# Side-chain swaps in a minibinder for a carrier domain

The target is a carrier domain-containing protein from Verrucomicrobiaceae, or possibly one domain of it.

Target sequence: MSSNPNRDPETLRRTLLTLVNEELPRLHGRTPQDWPPVSSDTQLFETGRLDSLSILHLIGAIEDHTGQPVPDWLVSMKYFQSIETITQTFGHEPTHSNA

The starting design is a 69-residue helical minibinder: SPYGSPETKIRIFKRFLPEMGALLKEKGNKEEAIKKIRSLRERAKEVFPPDVAKELDPEFEKMLKELEN

Modelled complex:
Amino acid sequence: MSSNPNRDPETLRRTLLTLVNEELPRLHGRTPQDWPPVSSDTQLFETGRLDSLSILHLIGAIEDHTGQPVPDWLVSMKYFQSIETITQTFGHEPTHSNA
Amino acid sequence: SPYGSPETKIRIFKRFLPEMGALLKEKGNKEEAIKKIRSLRERAKEVFPPDVAKELDPEFEKMLKELEN
Repeated sequence: MSSNPNRDPETLRRTLLTLVNEELPRLHGRTPQDWPPVSSDTQLFETGRLDSLSILHLIGAIEDHTGQPVPDWLVSMKYFQSIETITQTFGHEPTHSNA
Repeated sequence: SPYGSPETKIRIFKRFLPEMGALLKEKGNKEEAIKKIRSLRERAKEVFPPDVAKELDPEFEKMLKELEN
């Protein structure tokens, strides 16, 4: 019907890269000199790019992408280590998300 | 409640907070960890409504106490 599997991991990846590289530093008054761009593999918590507050922005973006709340068992730092990890965990909503 | 509700955001924040503490403690710089937790506490006051931010205070105090020991 109108179900759209157009949500893909590359769209989520791009959204999260923009969030971490542009929106978060703007919210915190950071410049590119003291907030150089991350790659998809950057360890976000260990490098200080995420914390328990800024993760809320990423979860919001993830839920907008998937249309579903993040399940409680996935609310853990293990699944949010990098944009690559997030994309692998959430960007591949089952190919039958409308099933 | 909706997954974007203030209550849900607080619950998620509380789930990550002890993991942040553990990560910062694991890095072995207690003074740096305390500074980062105190900064997080202040930033939380800017993000959450005042009544929500007050609800978080016991969690921050617990974490700071654990880091100081």

The site on the target combines nonpolar side chains, including Phe45, Leu53, Ile55, Leu56, Ile59, Val75 and Met77, with polar ones such as Asp51, Ser52, Asp72 and Ser76. The binder's first helix lies across it, while the second covers target Asp51 and Leu53.

All structures and outcomes here are computed rather than measured, and real binding may differ. Each design makes swaps in the best design so far, initially the starting one, and is compared with it.

## Tyr3→Gln/Phe48→Leu

Would this variant be a stronger or a weaker candidate for binding?

Result: Weaker, the prediction suggests. Binder Phe48 rests against target Leu53, and the smaller leucine holds no steady contact, a plausible cause. Position 3 only grazes target Glu63 either way.

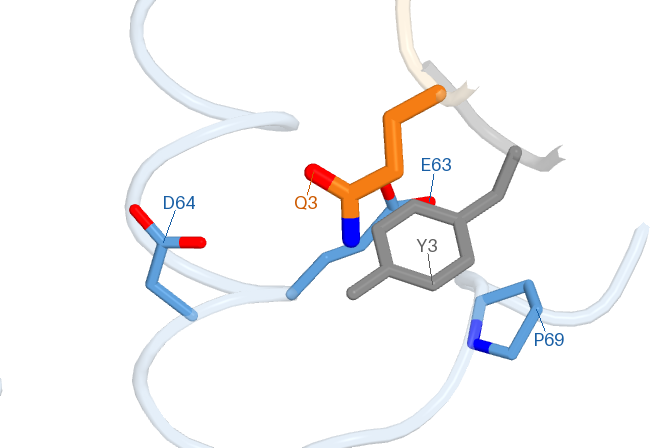
Tyr3→Gln near target Glu63, Asp64 and Pro69, with the old side chain gray, the new one orange and target residues blue. The close-ups each come from a single predicted structure, whose polar contacts are dashed; the discussion ignores those that don't recur across predictions.

## Phe16→Trp/Leu40→Glu

What is your best estimate: do these swaps strengthen, weaken or preserve binding?

Result: They weaken it greatly, by this computed estimate. Tryptophan reaches target Leu50 and hydrogen-bonds to the Asp51 backbone, but gives up phenylalanine's contacts with Phe45, Ser52 and Phe80. Glu40 gains a bond to target Ser52, yet leaves Leu53 and puts negative charge beside Asp51. Bulk and repulsion may both contribute.

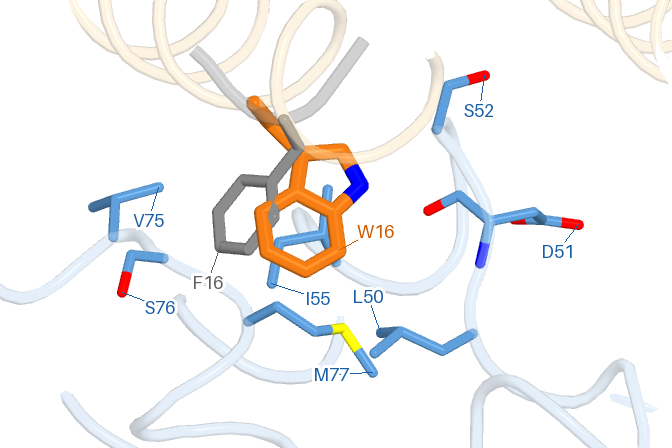
Phe16→Trp among target Leu50, Asp51, Ser52, Ile55, Val75, Ser76 and Met77.

## Arg15→Gly/Phe16→Leu

Does this pair weaken the interaction with the target?

Result: No, the modelled interaction is essentially unaffected. Glycine loses arginine's hydrogen bonds to the backbone of target Asp72 and Val75, and Leu16 keeps only Val75, Ser76 and Met77. New contacts from binder Tyr3 to target Gly67 and Gln68 may compensate. The starting design stays.

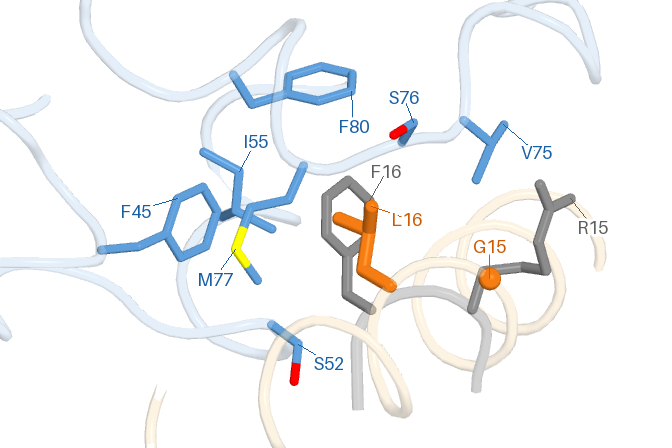
Arg15→Gly/Phe16→Leu with target Phe45, Ser52, Ile55, Val75, Ser76, Met77 and Phe80.

## Gly4→Met/Phe16→Ile

Would these swaps make a stronger or a weaker candidate?

Result: Stronger, according to the prediction. Methionine lays a nonpolar side chain on target Leu56, where glycine has none to offer. Ile16 keeps all of phenylalanine's partners except target Phe80. The binder's N-terminus also engages, with Ser1 hydrogen-bonding to target Glu63 and Tyr3 to the Gly67 backbone. Either swap could be responsible, and both carry forward in the best design so far.

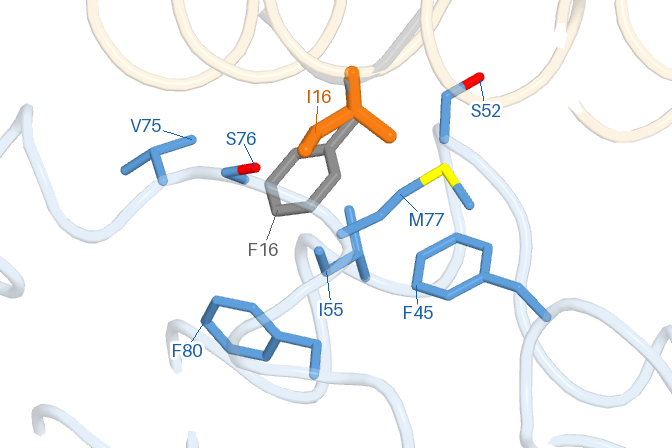
Phe16→Ile with target Phe45, Ser52, Ile55, Val75, Ser76, Met77 and Phe80.

## Pro2→Glu/Leu23→Tyr/Phe48→Tyr

Would you estimate that this trio strengthens, weakens or preserves binding?

Result: It weakens predicted binding. Tyr23 keeps target Glu46 and Met77 but loses Phe45, as does binder Ile16. That may outweigh Tyr48 adding target Leu56 to its Leu53 contact. Glu2 gives up only proline's faint touch on target Asp64.

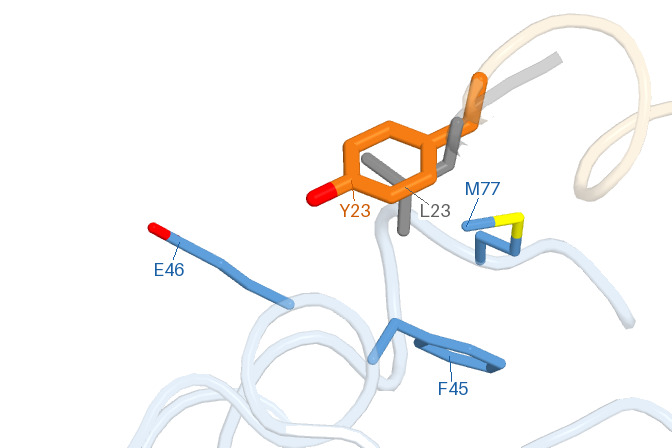
Leu23→Tyr beside target Phe45, Glu46 and Met77.

## Glu19→Ile/Lys27→Phe

Do these swaps weaken the interaction?

Result: Yes, sharply, in the model. Binder Glu19 hydrogen-bonds to target Ser76 and the Met77 backbone, and Lys27 to the Glu46 backbone. The new side chains touch target Met77, Phe45 and Glu46 but cannot make those bonds, so nonpolar contact seems a poor trade here.

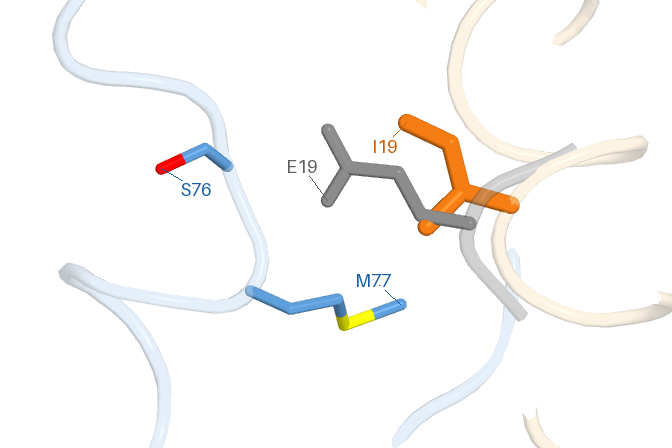
Glu19→Ile beside target Ser76 and Met77.

## Ile16→Phe/Glu19→Met/Leu23→Ala

Is this variant a stronger or a weaker candidate?

Result: Weaker, as modelled. Phe16 regains target Phe80, but Met19 loses glutamate's hydrogen bonds and hardly reaches target Met77. Little Ala23 keeps target Phe45 while dropping Glu46 and Met77. With these losses alongside, the design cannot settle whether phenylalanine or isoleucine suits position 16 better.

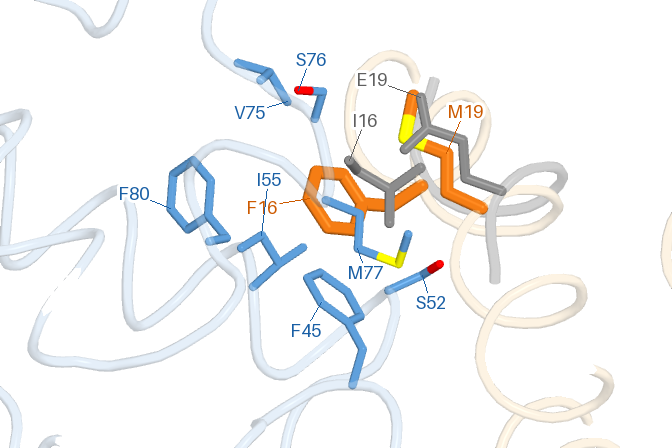
Ile16→Phe/Glu19→Met with target Phe45, Ser52, Ile55, Val75, Ser76, Met77 and Phe80.

## Phe13→Val/Leu40→Tyr

By your estimate, is binding strengthened, weakened or preserved?

Result: Weakened, by the computed estimate. Val13 retains target Ser52 and Leu53 and adds Leu56, but Tyr40 trades Leu53 for Asp51. Binder Val47 and Phe48 also leave that leucine, while Ala44 meets it. Poorer cover of target Leu53 is a possible explanation.

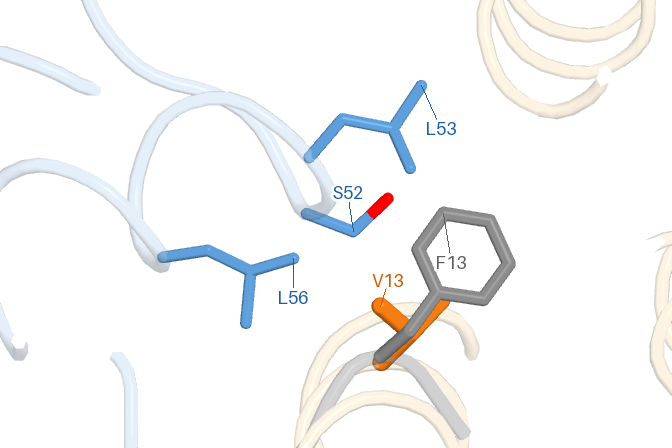
Phe13→Val with target Ser52, Leu53 and Leu56.

## Ile12→Phe/Phe13→His

Does this pair weaken the interaction?

Result: No, the predicted interaction is about the same. Phe12 keeps target Leu56, Ile59 and Val75 and adds Asp72. His13 preserves phenylalanine's packing and hydrogen-bonds to target Ser52, while binder Glu19 loses its bond to target Ser76. Gains and losses may cancel, and neither swap is kept.

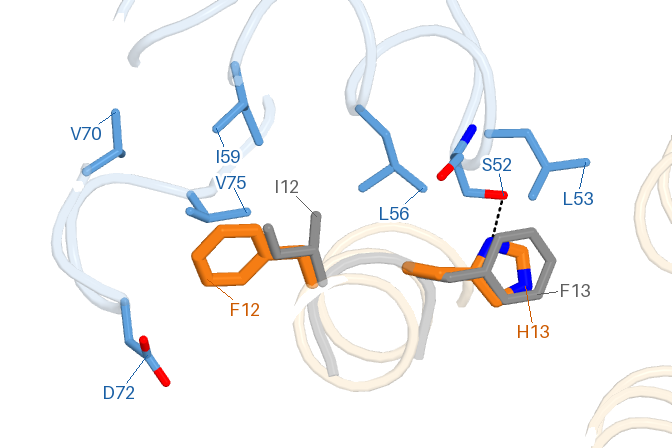
Ile12→Phe/Phe13→His with target Ser52, Leu53, Leu56, Ile59, Val70, Asp72 and Val75.

## Glu19→Lys/Leu23→Gly/Lys36→Gln

Would this trio give a stronger or a weaker candidate?

Result: Much weaker, the model suggests. Lysine, a hydrogen-bond donor, replaces an acceptor and loses the bonds to target Ser76 and Met77. Gly23 abandons target Phe45, Glu46 and Met77 and may also loosen the helix. Position 36 only brushes target Gly48 before and after.

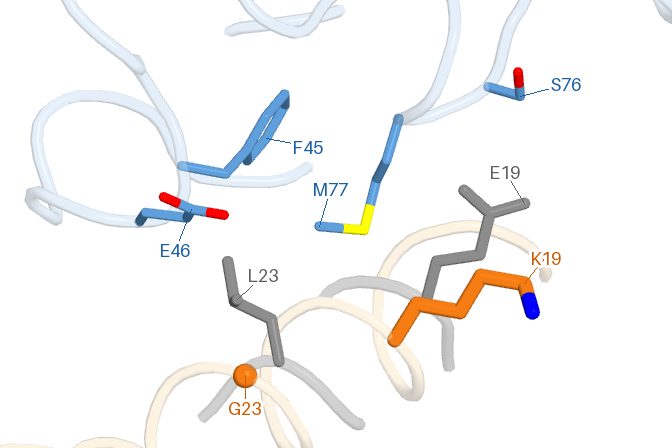
Glu19→Lys/Leu23→Gly with target Phe45, Glu46, Ser76 and Met77.

## Ile12→Trp/Leu23→Phe

What would you estimate here: stronger, weaker or preserved binding?

Result: Preserved, by this prediction. Trp12 covers target Leu56, Ile59 and Val75 as isoleucine does, and Phe23 keeps target Phe45, Glu46 and Met77. Both positions appear to have room for rings, without evident benefit. The best design so far stands.

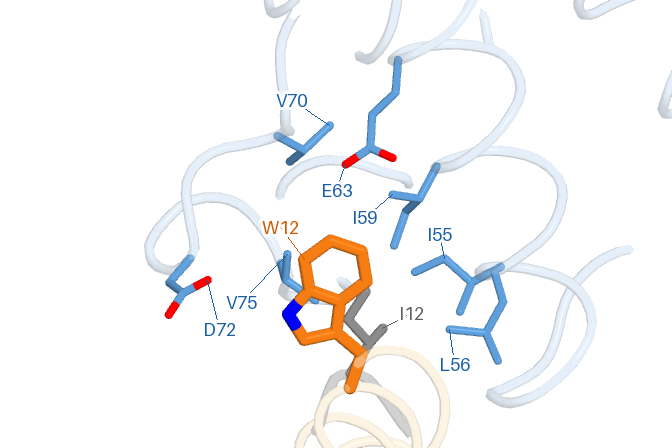
Ile12→Trp with target Ile55, Leu56, Ile59, Glu63, Val70, Asp72 and Val75.

## Tyr3→Arg/Arg15→Pro

Do these swaps weaken the interaction?

Result: Yes, the modelled interaction is far weaker. Binder Tyr3 lies against target Glu63, Gly67, Gln68 and Pro69, none of which arginine holds, and Ser1 lets go too. Pro15 loses the salt bridge and backbone bond to target Asp72. Lacking an amide hydrogen, proline may also disturb the helix.

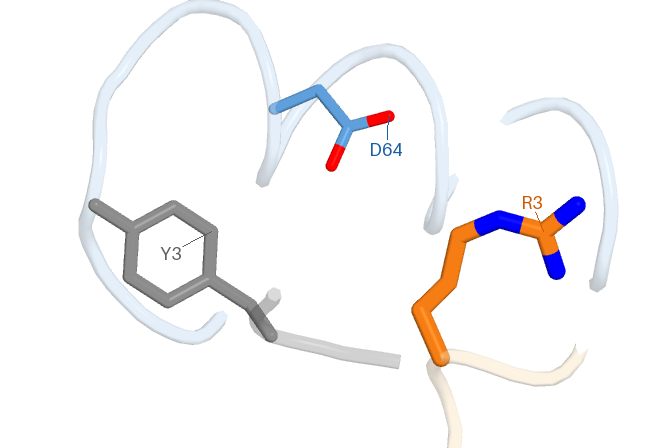
Tyr3→Arg near target Asp64, with the old binder laid onto the new pose.

## Arg15→Asn/Met20→Lys

Would this variant be a stronger or a weaker candidate?

Result: Far weaker in the prediction, which cannot place the binder reliably. Beforehand, Arg15 pairs with target Asp72 and Met20 rests on target Asp51. Lysine might seem a natural partner for that aspartate, but there are no trustworthy new contacts to explain the outcome.

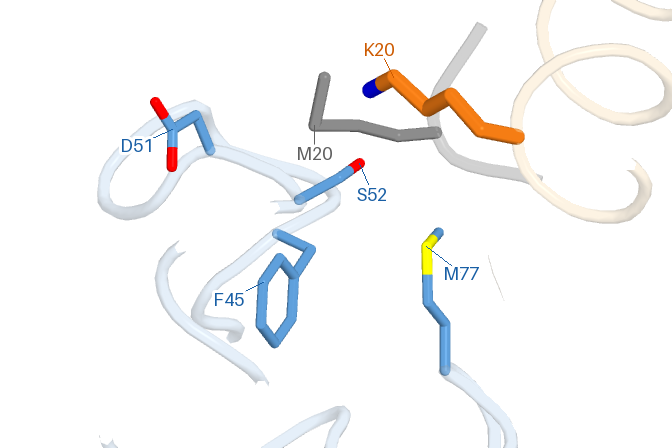
Met20→Lys with target Phe45, Asp51, Ser52 and Met77.

## Tyr3→Gln/Ile12→Val/Leu40→Arg

Would you expect this trio to strengthen, weaken or preserve binding?

Result: It greatly weakens computed binding. Val12 keeps isoleucine's partners, and Arg40 exchanges target Leu53 for a salt bridge with Asp51. Gln3 loses all of tyrosine's contacts, and binder Ser1 detaches. The new charge pair apparently cannot offset these losses.

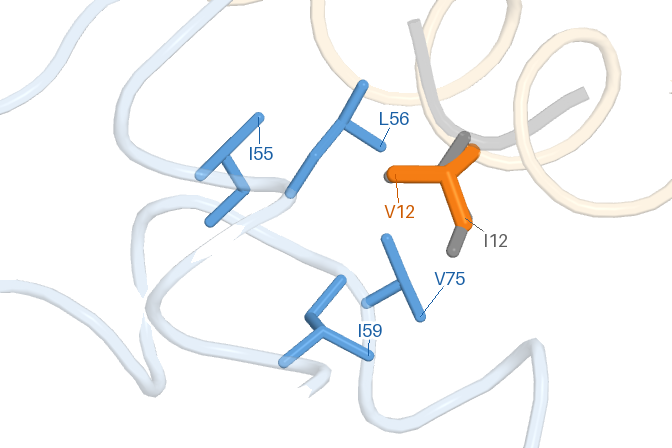
Ile12→Val with target Ile55, Leu56, Ile59 and Val75.

## Ser1→Lys/Phe13→Trp

Does this pair weaken the interaction?

Result: Yes, the predicted loss is large. Lys1 forfeits serine's contact with target Gly60 and its bond to Glu63, despite having the opposite charge to that glutamate. Binder Tyr3 loses target Glu63 and Gly67. Bulkier Trp13 shifts off target Leu53 toward Asp51 and Ile55, so either swap could be responsible.

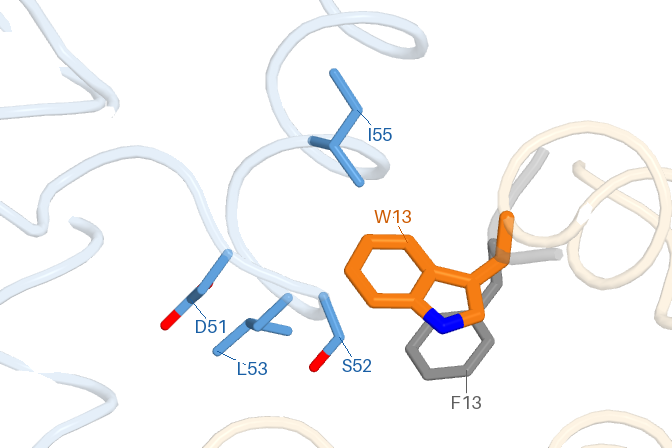
Phe13→Trp with target Asp51, Ser52, Leu53 and Ile55.

## Tyr3→Asp/Arg15→Glu/Glu19→Thr

Do these swaps make a stronger or a weaker candidate?

Result: A much weaker one, as predicted by the model. Asp3 holds no steady contact, and binder Ser1 comes away again. Glu15 cannot form arginine's salt bridge with target Asp72. Thr19 touches target Met77 but seems too short for glutamate's hydrogen bonds.

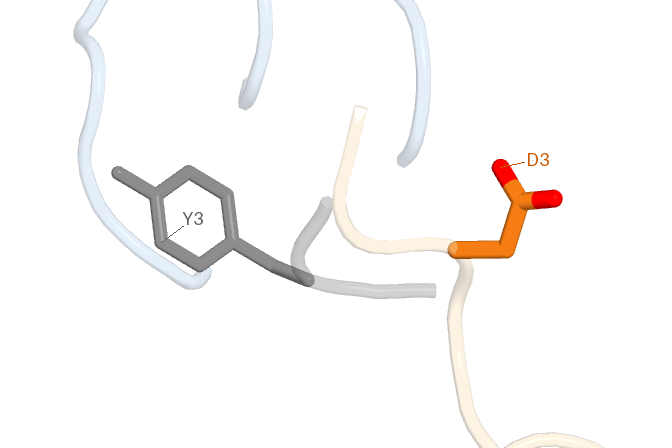
Tyr3→Asp, with the old binder laid onto the new pose and no target residue close enough to draw.

## Met20→Glu/Leu23→Met/Lys27→Met

What is your estimate for this trio: strengthened, weakened or preserved binding?

Result: Strengthened, by this computed estimate. Glu20 still touches target Asp51 and adds hydrogen bonds to the side chain and backbone of Ser52, which may outweigh the nearby like charge. Met23 retains leucine's three partners, and Met27 replaces lysine's backbone bond to target Glu46 with packing. No swap is isolated, and all three carry forward in the best design so far.

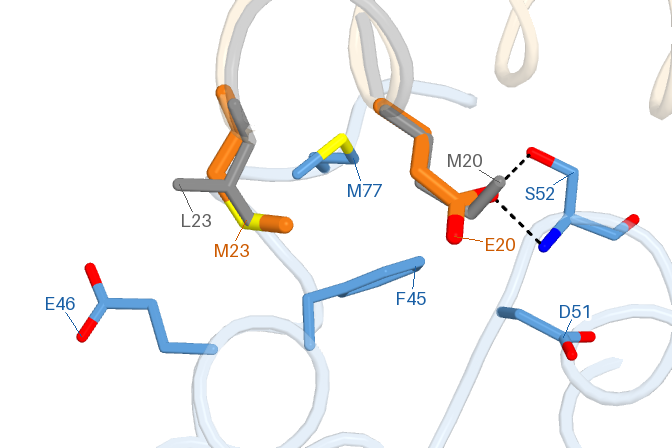
Met20→Glu/Leu23→Met with target Phe45, Glu46, Asp51, Ser52 and Met77.

## Met4→Gly/Glu20→Met

Does restoring these two starting residues weaken the interaction?

Result: Yes, it weakens the modelled interaction. Gly4 leaves target Leu56, and binder Ser1 loses target Gly60 and Glu63. Met20 adds packing on target Phe45 and Met77 but gives up the Ser52 bonds. At least one of Met4 and Glu20 therefore seems to matter.

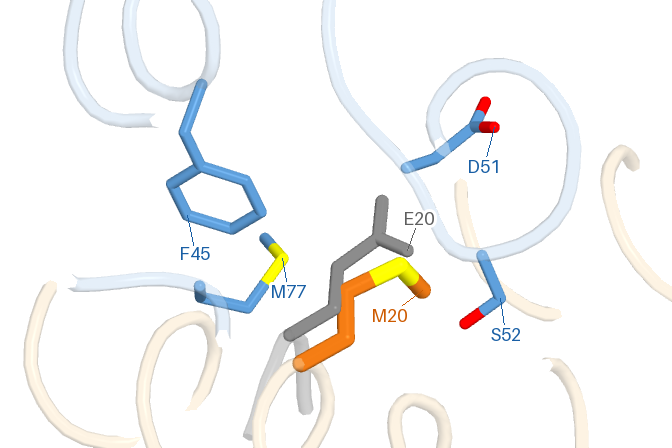
Glu20→Met with target Phe45, Asp51, Ser52 and Met77.

## The overall best design

The best design carries Gly4→Met/Phe16→Ile/Met20→Glu/Leu23→Met/Lys27→Met. It has a confidently modelled interface and is predicted to bind far better than the start.

Final sequence: SPYMSPETKIRIFKRILPEEGAMLKEMGNKEEAIKKIRSLRERAKEVFPPDVAKELDPEFEKMLKELEN

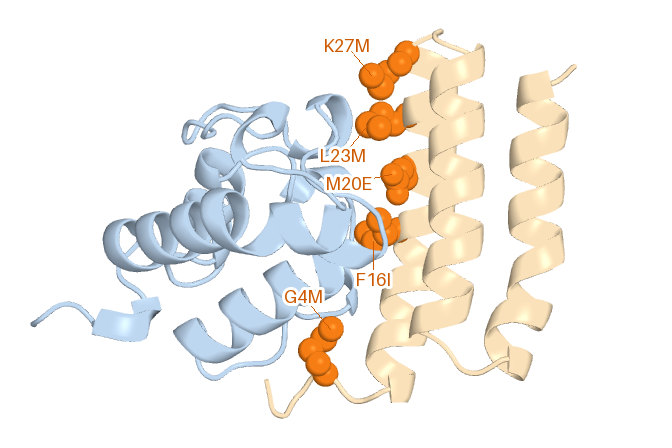
The final complex, target pale blue and binder pale orange, with side chains that differ from the start as orange spheres.

## What this target wants

The predictions favor a nonpolar face on the binder's first helix. Ile16 sits centrally among target Phe45, Ile55, Val75 and Met77. Binder position 12 accepts isoleucine or a ring over target Leu56, Ile59 and Val75, and position 23 accepts leucine, methionine or phenylalanine against target Phe45 and Met77. Binder Phe13, Leu40, Val47 and Phe48 cover target Leu53.

They also favor glutamates at binder positions 19 and 20, hydrogen-bonding to target Ser76, the Met77 backbone and Ser52. Binder Arg15 pairs with target Asp72, though an early design loses it without net cost. At the N-terminus, the favored arrangement has binder Ser1 on target Glu63, Tyr3 along Gly67 to Pro69, and Met4 on Leu56.

The predictions discourage replacing binder Ser1, Tyr3 or Glu19, shrinking position 23, or uncovering target Leu53. Tryptophan at binder position 13 or 16, proline at 15 and lysine at 20 also appear only in much poorer designs. Because every design combines swaps, each of these preferences is an inference.